Our target is a DUF2141 domain-containing protein from Undibacterium, possibly just one domain of it.

Target sequence: MKSKSLGKIIATAAAMLFIGVSASSQAADITVNVKNLRSPNGALMLALFNSGEGFLQSDKQFSAQIISAAQQPAVAVFKNVPAGRYAVTVFHDENGNGKMDKNLLGIPTERYGFSNNATGTMGPPSFEQAAFTLKDNQEITIQLQ

Starting minibinder sequence: MKKKIENMTEKELEELQEEAADFSTEEARELMKEVYEEGGPRGEMIAKQLFSYWLGYNMFYKQ

This is the structural model for those sequences.
């Protein structure tokens, strides 16, 4: 039963946190600041993953967002995300047409980034390298490379 | 992948890029390591471009 008095609410508030714990009370927002864009053209495509088994597989994205690369500041927010382990991937589609550039030599490669600014030594990082723990609202910065 | 990467023509590298797009994450990691280590003066540039293409294809463009 809830009760209020000065000095007693502190202990009651701790007990209420225990009683009030539910999946919805553990949800948090992830704010992703994207830095080091090459241009304001096209879109930033962001994907949120919640497991190593599904990491970097398009059909295993927990959530996804697309924002304009011209947005100032370049920020995306994943709202109401359950507490847990997550990784974020960002890809800059500078053409904005949903197609890949095929030119390998002499033309700038579309930039990308991962949470924790993770990179594998050569190629895709592991989920563990990119992962962070979400408990309360969190802000991360991803430098595109 | 049989031919030395440093000797591949631009067309051959483009074909490798398209073939590699269907690789699993582990296969892609292994290819890009090989390209980085064996690709000569262009190795790092080619590996990065292969990775960017693979990532965009597998995350955002693949149907």
């Amino acid at each position: 039963m809830k009760s209020k008095s000065l000095g007693k609410i502190i202990a009651t508030a701790a007990a209420m946190l225990f009683i009030g714990v539910s999946a919805s009370s553990q949800a948090a927002d992830i704010t992703v600041n994207v830095k080091n864009l090459r241009s304001p053209n096209g879109a930033l495509m962001l994907a949120l993953f919640n497991s190593g088994e599904g990491f970097l597989q398009s059909d295993k994205q927990f959530s996804a967002q697309i924002i304009s690369a011209a947005q100032q500041p370049a920020v995306a927010v994943f709202k109401n995300v359950p507490a847990g382990r997550y990784a974020v991937t960002v890809f800059h589609d500078e053409n904005g047409n949903g197609k890949m550039d095929k030119n390998l030599l002499g033309i700038p490669t579309e930039r990308y980034g991962f949470s924790n600014n993770a990179t594998g030594t050569m190629g895709p990082p592991s989920f563990e390298q990119a992962a962070f723990t979400l408990k309360d609202n969190q802000e991360i910065t991803i430098q595109l490379q | 992948m049989k031919k030395k990467i440093e000797n591949m023509t631009e067309k051959e590298l483009e074909e490798l890029q398209e073939e590699a797009a269907d690789f699993s994450t582990e296969e892609a990691r292994e290819l890009m390591k090989e390209v980085y280590e064996e690709g000569g003066p262009r190795g790092e540039m080619i590996a990065k471009q292969l990775f960017s293409y693979w990532l965009g294809y597998n995350m955002f463009y693949k149907q």

Every structure and every effect on binding here is inferred by computation, and none has been measured.

Relative to the starting design, the pair of mutations M32Q and K33Q seems to disfavor complex formation in the prediction. Both sit in the binder's second helix, and the glutamines still rest against the target's Gly123 and Met122, respectively. The binder's Arg29, however, loses its hydrogen bond to the backbone of target Pro125. Polar amides may suit this largely nonpolar loop less well, though we can't separate the two mutations. We keep the starting design.

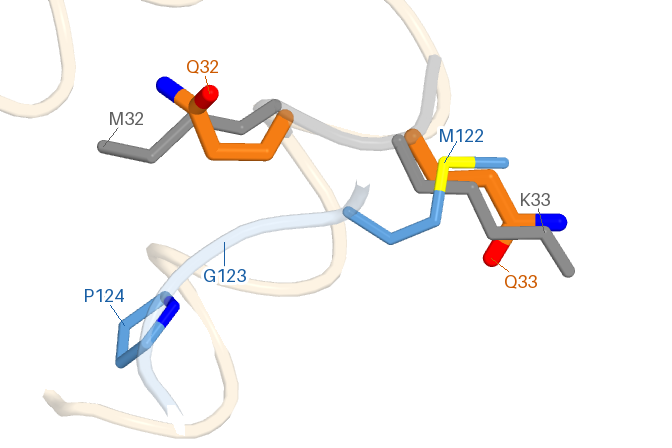
M32Q and K33Q beside target Met122, Gly123 and Pro124, with old side chains in gray, new ones in orange and target residues in blue. Here and below, any dashes link polar atoms that lie close in one sampled model; the discussion ignores those that don't recur across predictions.

When you put E18D and L50A into the binder, predicted affinity falls. In the first helix, Asp18 keeps the salt bridge that glutamate makes with target Lys102. In the third, neither leucine nor alanine at position 50 engages the target consistently. So the contacts don't explain the drop, although trimming a leucine could loosen the binder's own packing. We leave both mutations behind.

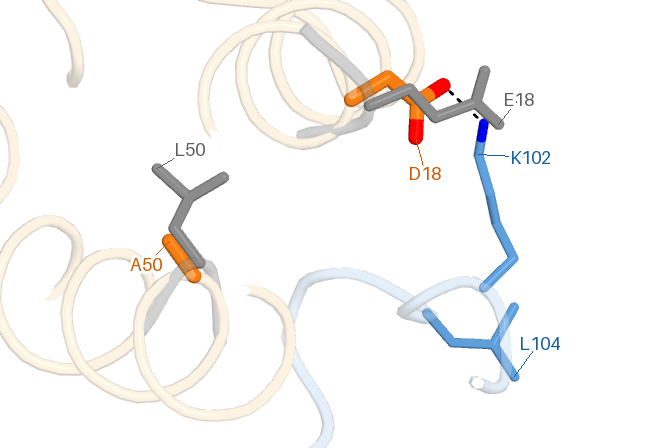
E18D and L50A, shown with target Lys102 and Leu104.

The variant bearing R29K and R42K is predicted to underperform the starting design. The binder's Arg29 lies against target Pro124 and hydrogen-bonds to the backbone of Pro124 and Pro125. Lysine keeps the charge and the packing but loses those bonds, while position 42 gives up only a glancing contact with target Leu105. Arginine's broad guanidinium group is well suited to backbone carbonyls, so its loss at 29 is a plausible cause. The starting design stays.

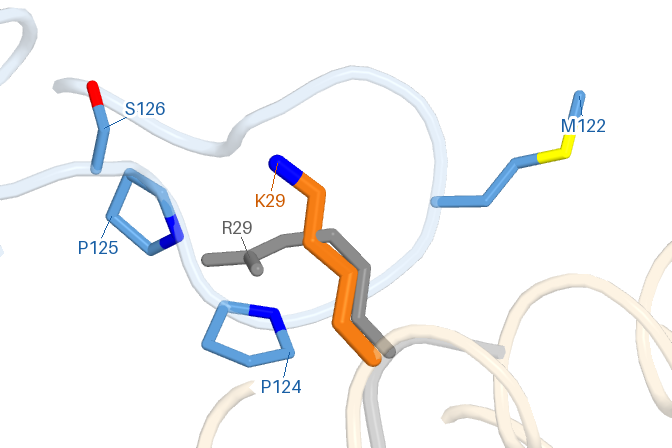
R29K next to target Met122, Pro124, Pro125 and Ser126.

Relative to the starting design, the combination of E18Q and F51M seems to favor the modelled complex. Gln18 gives up the salt bridge to target Lys102, so that bridge is evidently dispensable here. In the third helix, Met51 keeps phenylalanine's contacts with target Tyr112, Phe114, Gly123 and Pro124, and also reaches Gly120. A flexible chain may fit between strand and loop better than a rigid ring, though either mutation could be responsible. We carry both forward.

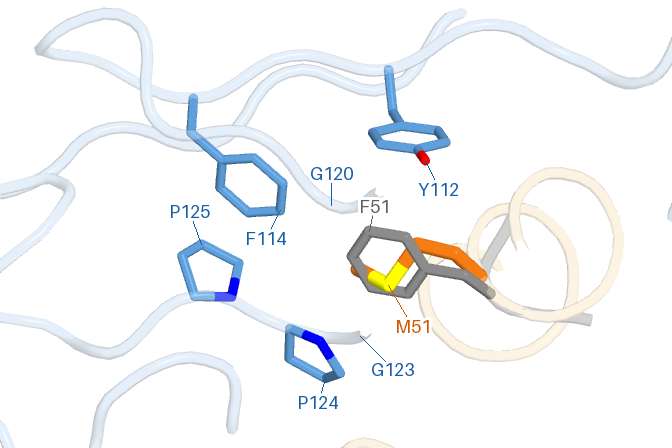
F51M among target Tyr112, Phe114, Gly120, Gly123 and Pro124.

When you add G56W and F60L, both in the third helix, computed affinity falls. Where glycine only grazes the target's Phe91 and Met100, Trp56 spreads over Phe91 and Gly98 through Met100, and hydrogen-bonds to the Gly98 backbone. But Leu60, while retaining target Met45 and Phe91, no longer reaches Ala47, and the binder's Tyr61 loses Phe91. The tryptophan may crowd its neighbors, or leucine may underfill the site. Despite the new contacts, we keep neither mutation.

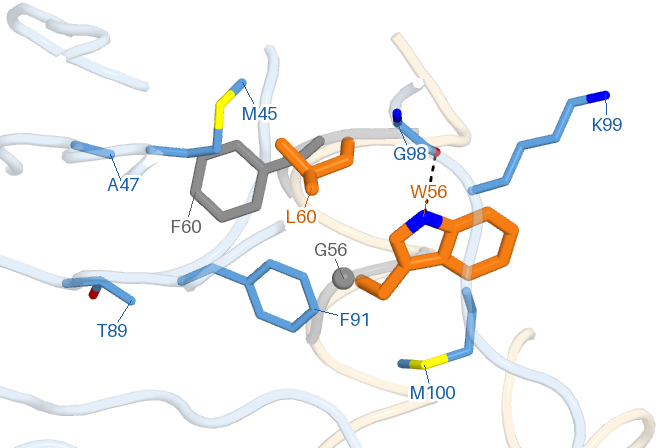
G56W and F60L with target Met45, Ala47, Phe91, Gly98 and Met100.

The binder bearing K33E and I46V is predicted to perform much like the best design so far. Glu33 leans on target Met122 just as lysine does, and position 46 makes no lasting contact with either side chain. Notice that we have reversed a charge with little effect, which suggests that the contact at 33 uses the side chain's hydrocarbon stem. Neither mutation is adopted.

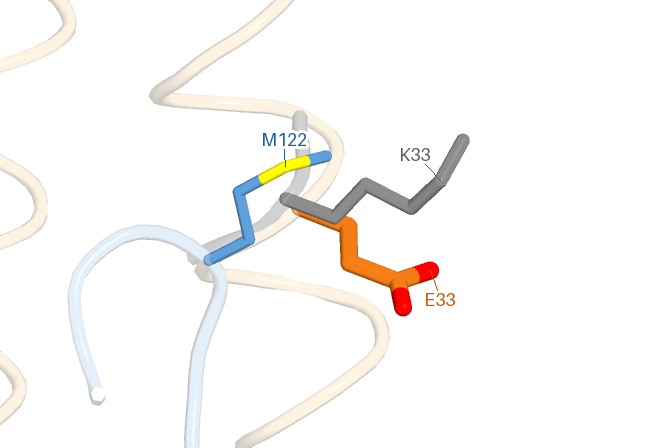
K33E beside target Met122.

Relative to the best design so far, I46M together with Y61I seems to favor complex formation in the model. Position 46 still has no persistent partner on the target. Near the end of the third helix, Tyr61 touches target Met45, Phe91 and Gly98 through Met100, and hydrogen-bonds to Asp93. Isoleucine settles for Met100 and Asp101, while the binder's Leu55 gains target Leu56 and Phe114. A compact side chain may let the helix seat better, or Met46 may help from within the binder. Both mutations go forward.

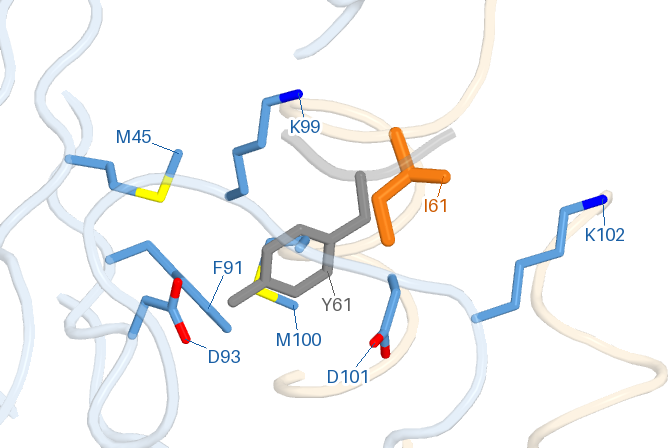
Y61I with target Met45, Phe91, Asp93, Met100 and Asp101.

When you introduce Q49L and S52E into the third helix, predicted affinity falls sharply. Gln49 only brushes target Thr109, whereas leucine meets Gly106 and Pro108. Glu52 keeps serine's contact with target Tyr112 and its hydrogen bond to the Glu110 backbone, and adds a bond to the Thr109 backbone. Meanwhile, the binder's Leu55 loses target Phe114, and its Met59 loses target Leu56. Extra bulk at 52 may shift the helix away from its hydrophobic partners. We discard the pair.

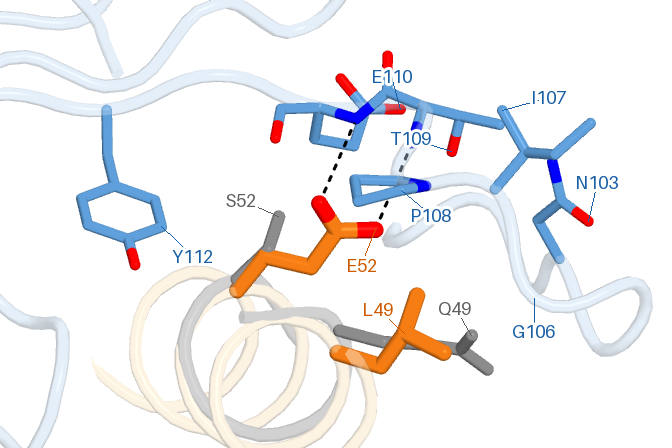
Q49L and S52E beside target Gly106, Pro108, Thr109, Glu110 and Tyr112.

The variant bearing M51F and S52Q is predicted to fall far short of the best design so far. The restored phenylalanine touches the same target residues as methionine. Gln52 retains serine's interactions and adds target Pro108, yet the binder's Leu55 loses target Leu56 and Thr89. Again a longer residue at 52 accompanies lost packing farther along the helix, though the reversal at 51 may contribute. Met51 and Ser52 stay.

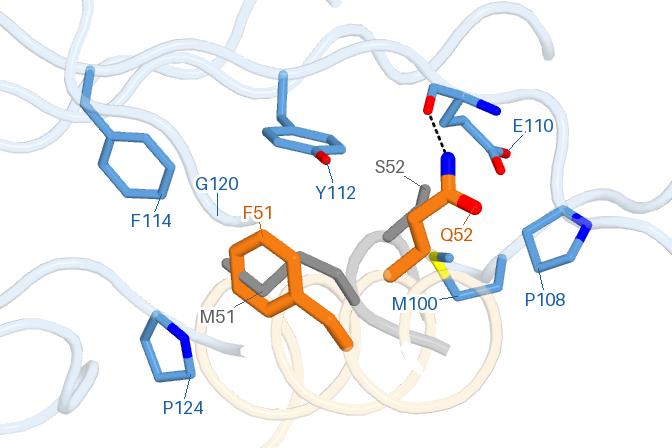
M51F and S52Q with target Pro108, Glu110, Tyr112, Phe114 and Pro124.

Relative to the best design so far, the pair Y53L and M59R seems to strongly disfavor the computed complex. Leu53 cannot make tyrosine's hydrogen bond to the backbone of target Lys102, and only skims Met100. The binder's Met59 nestles against target Phe49, Leu56 and Thr89, with a backbone hydrogen bond to Gln61. Arginine abandons all of that for target Met45. This largely hydrophobic patch is probably a poor home for a polar group, and we retain neither mutation.

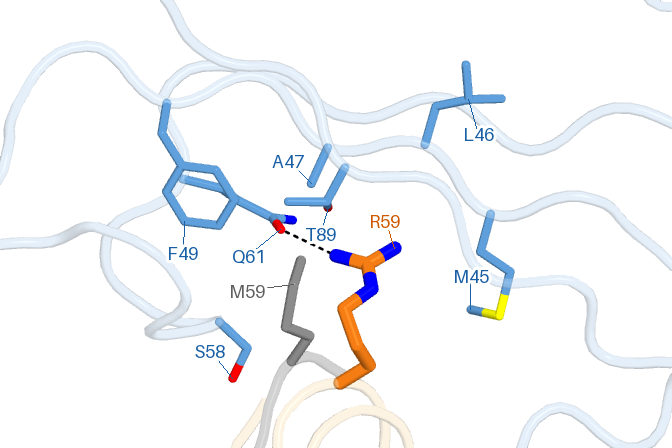
M59R with target Met45, Phe49, Gln61 and Thr89.

When you put Y36D and Y53Q into the binder, modelled affinity drops steeply. In the second helix, Tyr36 covers target Thr121 and Met122, whereas the short, charged aspartate hardly reaches Met122. Gln53 loses the bond to the target's Lys102 backbone and finds no regular partner. Both tyrosines may be valuable for their reach and flat surface, but we can't apportion the loss. Both are kept.

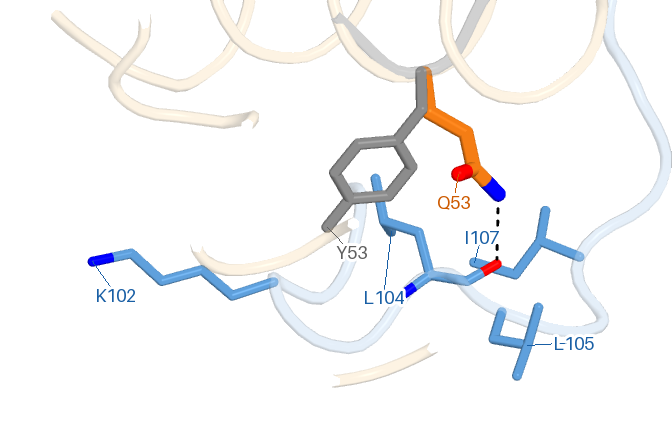
Y53Q near target Lys102, Leu104, Leu105 and Ile107.

The binder bearing S52H and I61R is predicted to do far worse than the best design so far. His52 lies against target Met100 and Glu110, but loses serine's backbone hydrogen bond and its contact with Tyr112. Arg61 leaves target Met100 and Asp101 without finding anything in their place. The result fits a preference for a small residue at 52 and a nonpolar one at 61, without isolating either. We drop both mutations.

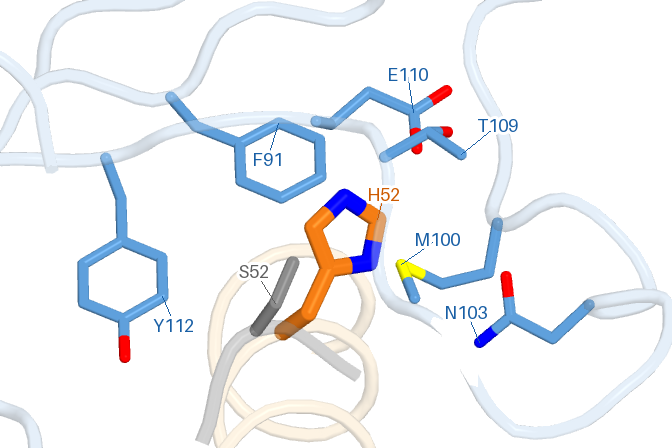
S52H with target Met100, Thr109, Glu110 and Tyr112.

Relative to the best design so far, M51Y with Y53H seems to weigh heavily against complex formation in the prediction. Tyr51 keeps most of methionine's partners and adds hydrogen bonds to the backbone of target Thr119 and Gly123, but loses Gly120. His53 merely grazes target Lys102 and no longer bonds to it. The new bonds may not compensate for a rigid ring at 51 and a shorter reach at 53. Neither mutation is taken up.

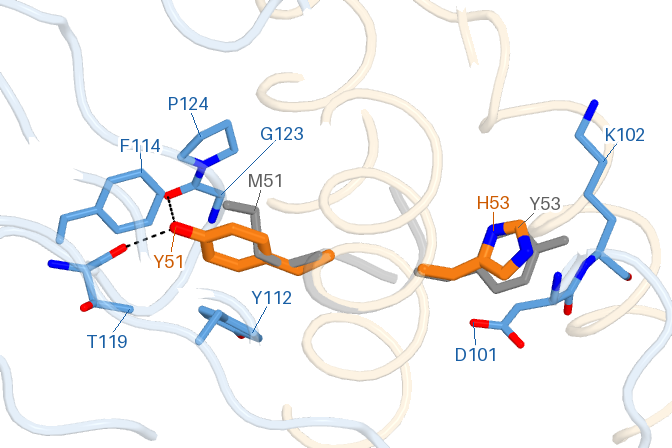
M51Y and Y53H with target Lys102, Tyr112, Phe114, Thr119 and Gly123.

When you make the mutations M32T and M59N, expected affinity falls a long way. Thr32 keeps target Gly123 and adds Met122. Asn59 stays against target Phe49 and Leu56, and even hydrogen-bonds to Thr89. But the binder's Leu55 loses target Leu56, Thr89 and Phe91. Burying an amide costs it its bonds to water, and threonine is less at home in a helix than methionine, so either could hurt. Both methionines remain.

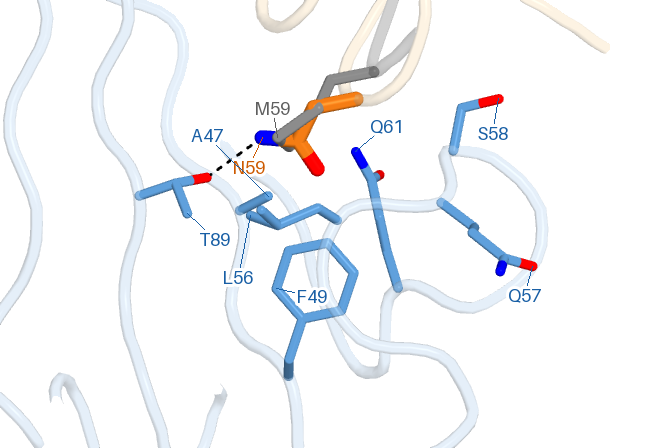
M59N among target Phe49, Leu56, Gln61 and Thr89.

The variant bearing K33I and E44M is predicted to underperform the best design so far. Ile33 rests on target Met122 as lysine does, and position 44, in the third helix, has only a marginal contact with target Thr121 before and after. The contacts offer no explanation. Simply making these two positions more hydrophobic does not appear to help, and we keep the charged residues.

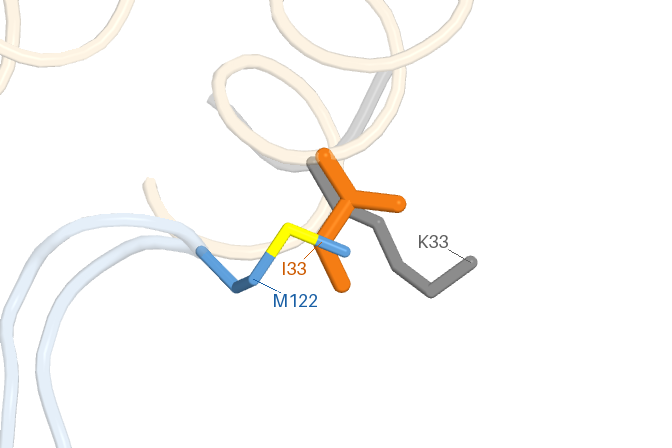
K33I against target Met122.

Relative to the best design so far, the pair K48R and I61V seems to leave the modelled complex essentially unaffected. In the third helix, Lys48 is only loosely in touch with the target. Arginine gains a hydrogen bond to the backbone of target Gln145 but approaches the like-charged Arg111, and those effects may cancel. Val61 preserves isoleucine's contacts with target Met100 and Asp101. With no clear gain, we adopt neither.

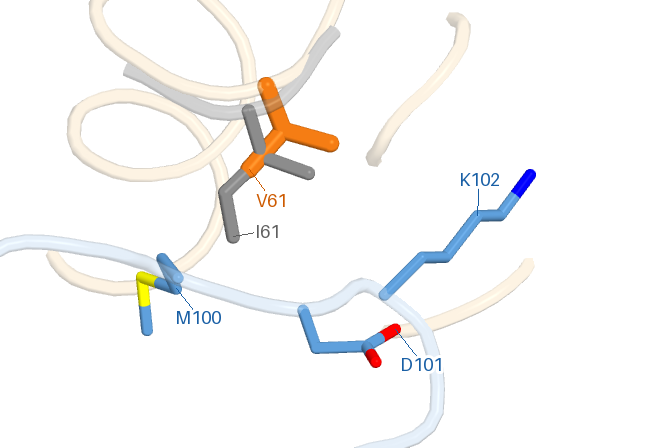
I61V beside target Met100, Asp101 and Lys102.

When you introduce R29T and A47Q, predicted affinity falls markedly. Thr29 loses arginine's hydrogen bond to target Pro124 and is left barely within reach of the loop. Gln47 does more than alanine, which just brushes target Thr121: it contacts Met122 and bonds to its backbone. Yet the binder's Thr25, Ala28 and Met32 all lose their hold on target Gly123 or Pro124. Arg29 may anchor the second helix, or Gln47 may push the loop away. We keep neither mutation.

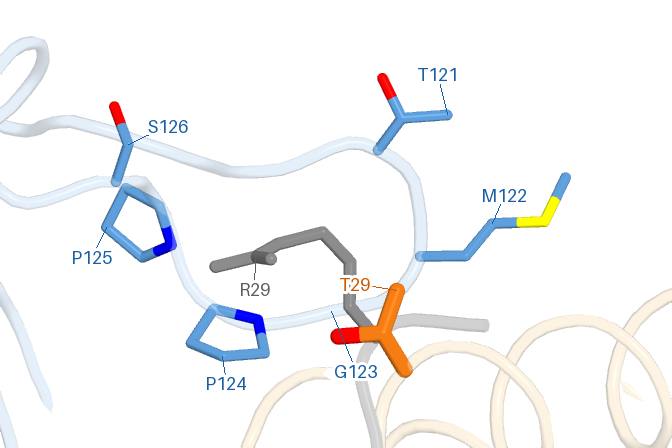
R29T beside target Met122, Gly123, Pro124 and Pro125.

That leaves the design carrying E18Q, I46M, F51M and Y61I as the best overall. It is predicted to bind better than the start, and its interface is modelled with confidence.

Final sequence: MKKKIENMTEKELEELQQEAADFSTEEARELMKEVYEEGGPRGEMMAKQLMSYWLGYNMFIKQ

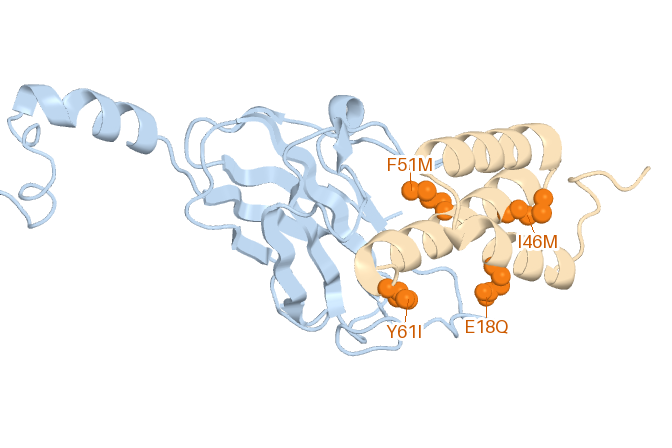
The whole final complex, with the target in pale blue, the binder in pale orange and the side chains that differ from the start as orange spheres.

So what does this target want? Bearing in mind that the mutations came in pairs, the predictions favor a hydrophobic face on the binder's third helix. That means flexible Met51 against target Tyr112, Phe114 and the loop around Gly123, Trp54 against Leu56 and Pro124, and Leu55 against the strands. It continues with nonpolar Met59 beside target Phe49 and Leu56, aromatic Phe60 over Met45 and Phe91, and a compact isoleucine or valine at 61 beside Met100. Trp54 and Leu55 are never varied, so their case rests on contacts alone.

Around that face, the predictions favor a small serine at 52 and a tyrosine at 53, bonding to the backbone of target Glu110 and Lys102, respectively. On the second helix they favor Arg29, Met32 and Tyr36 along the target's loop from Thr121 to Pro124, while position 33 accepts either charge.

They argue against bulk at 52, rings at 51, polar residues at 59, and giving up Arg29 or Tyr53. Above all, they favor preserving the fit of the hydrophobic face, since several variants gain hydrogen bonds, lose packing elsewhere and are predicted to bind worse.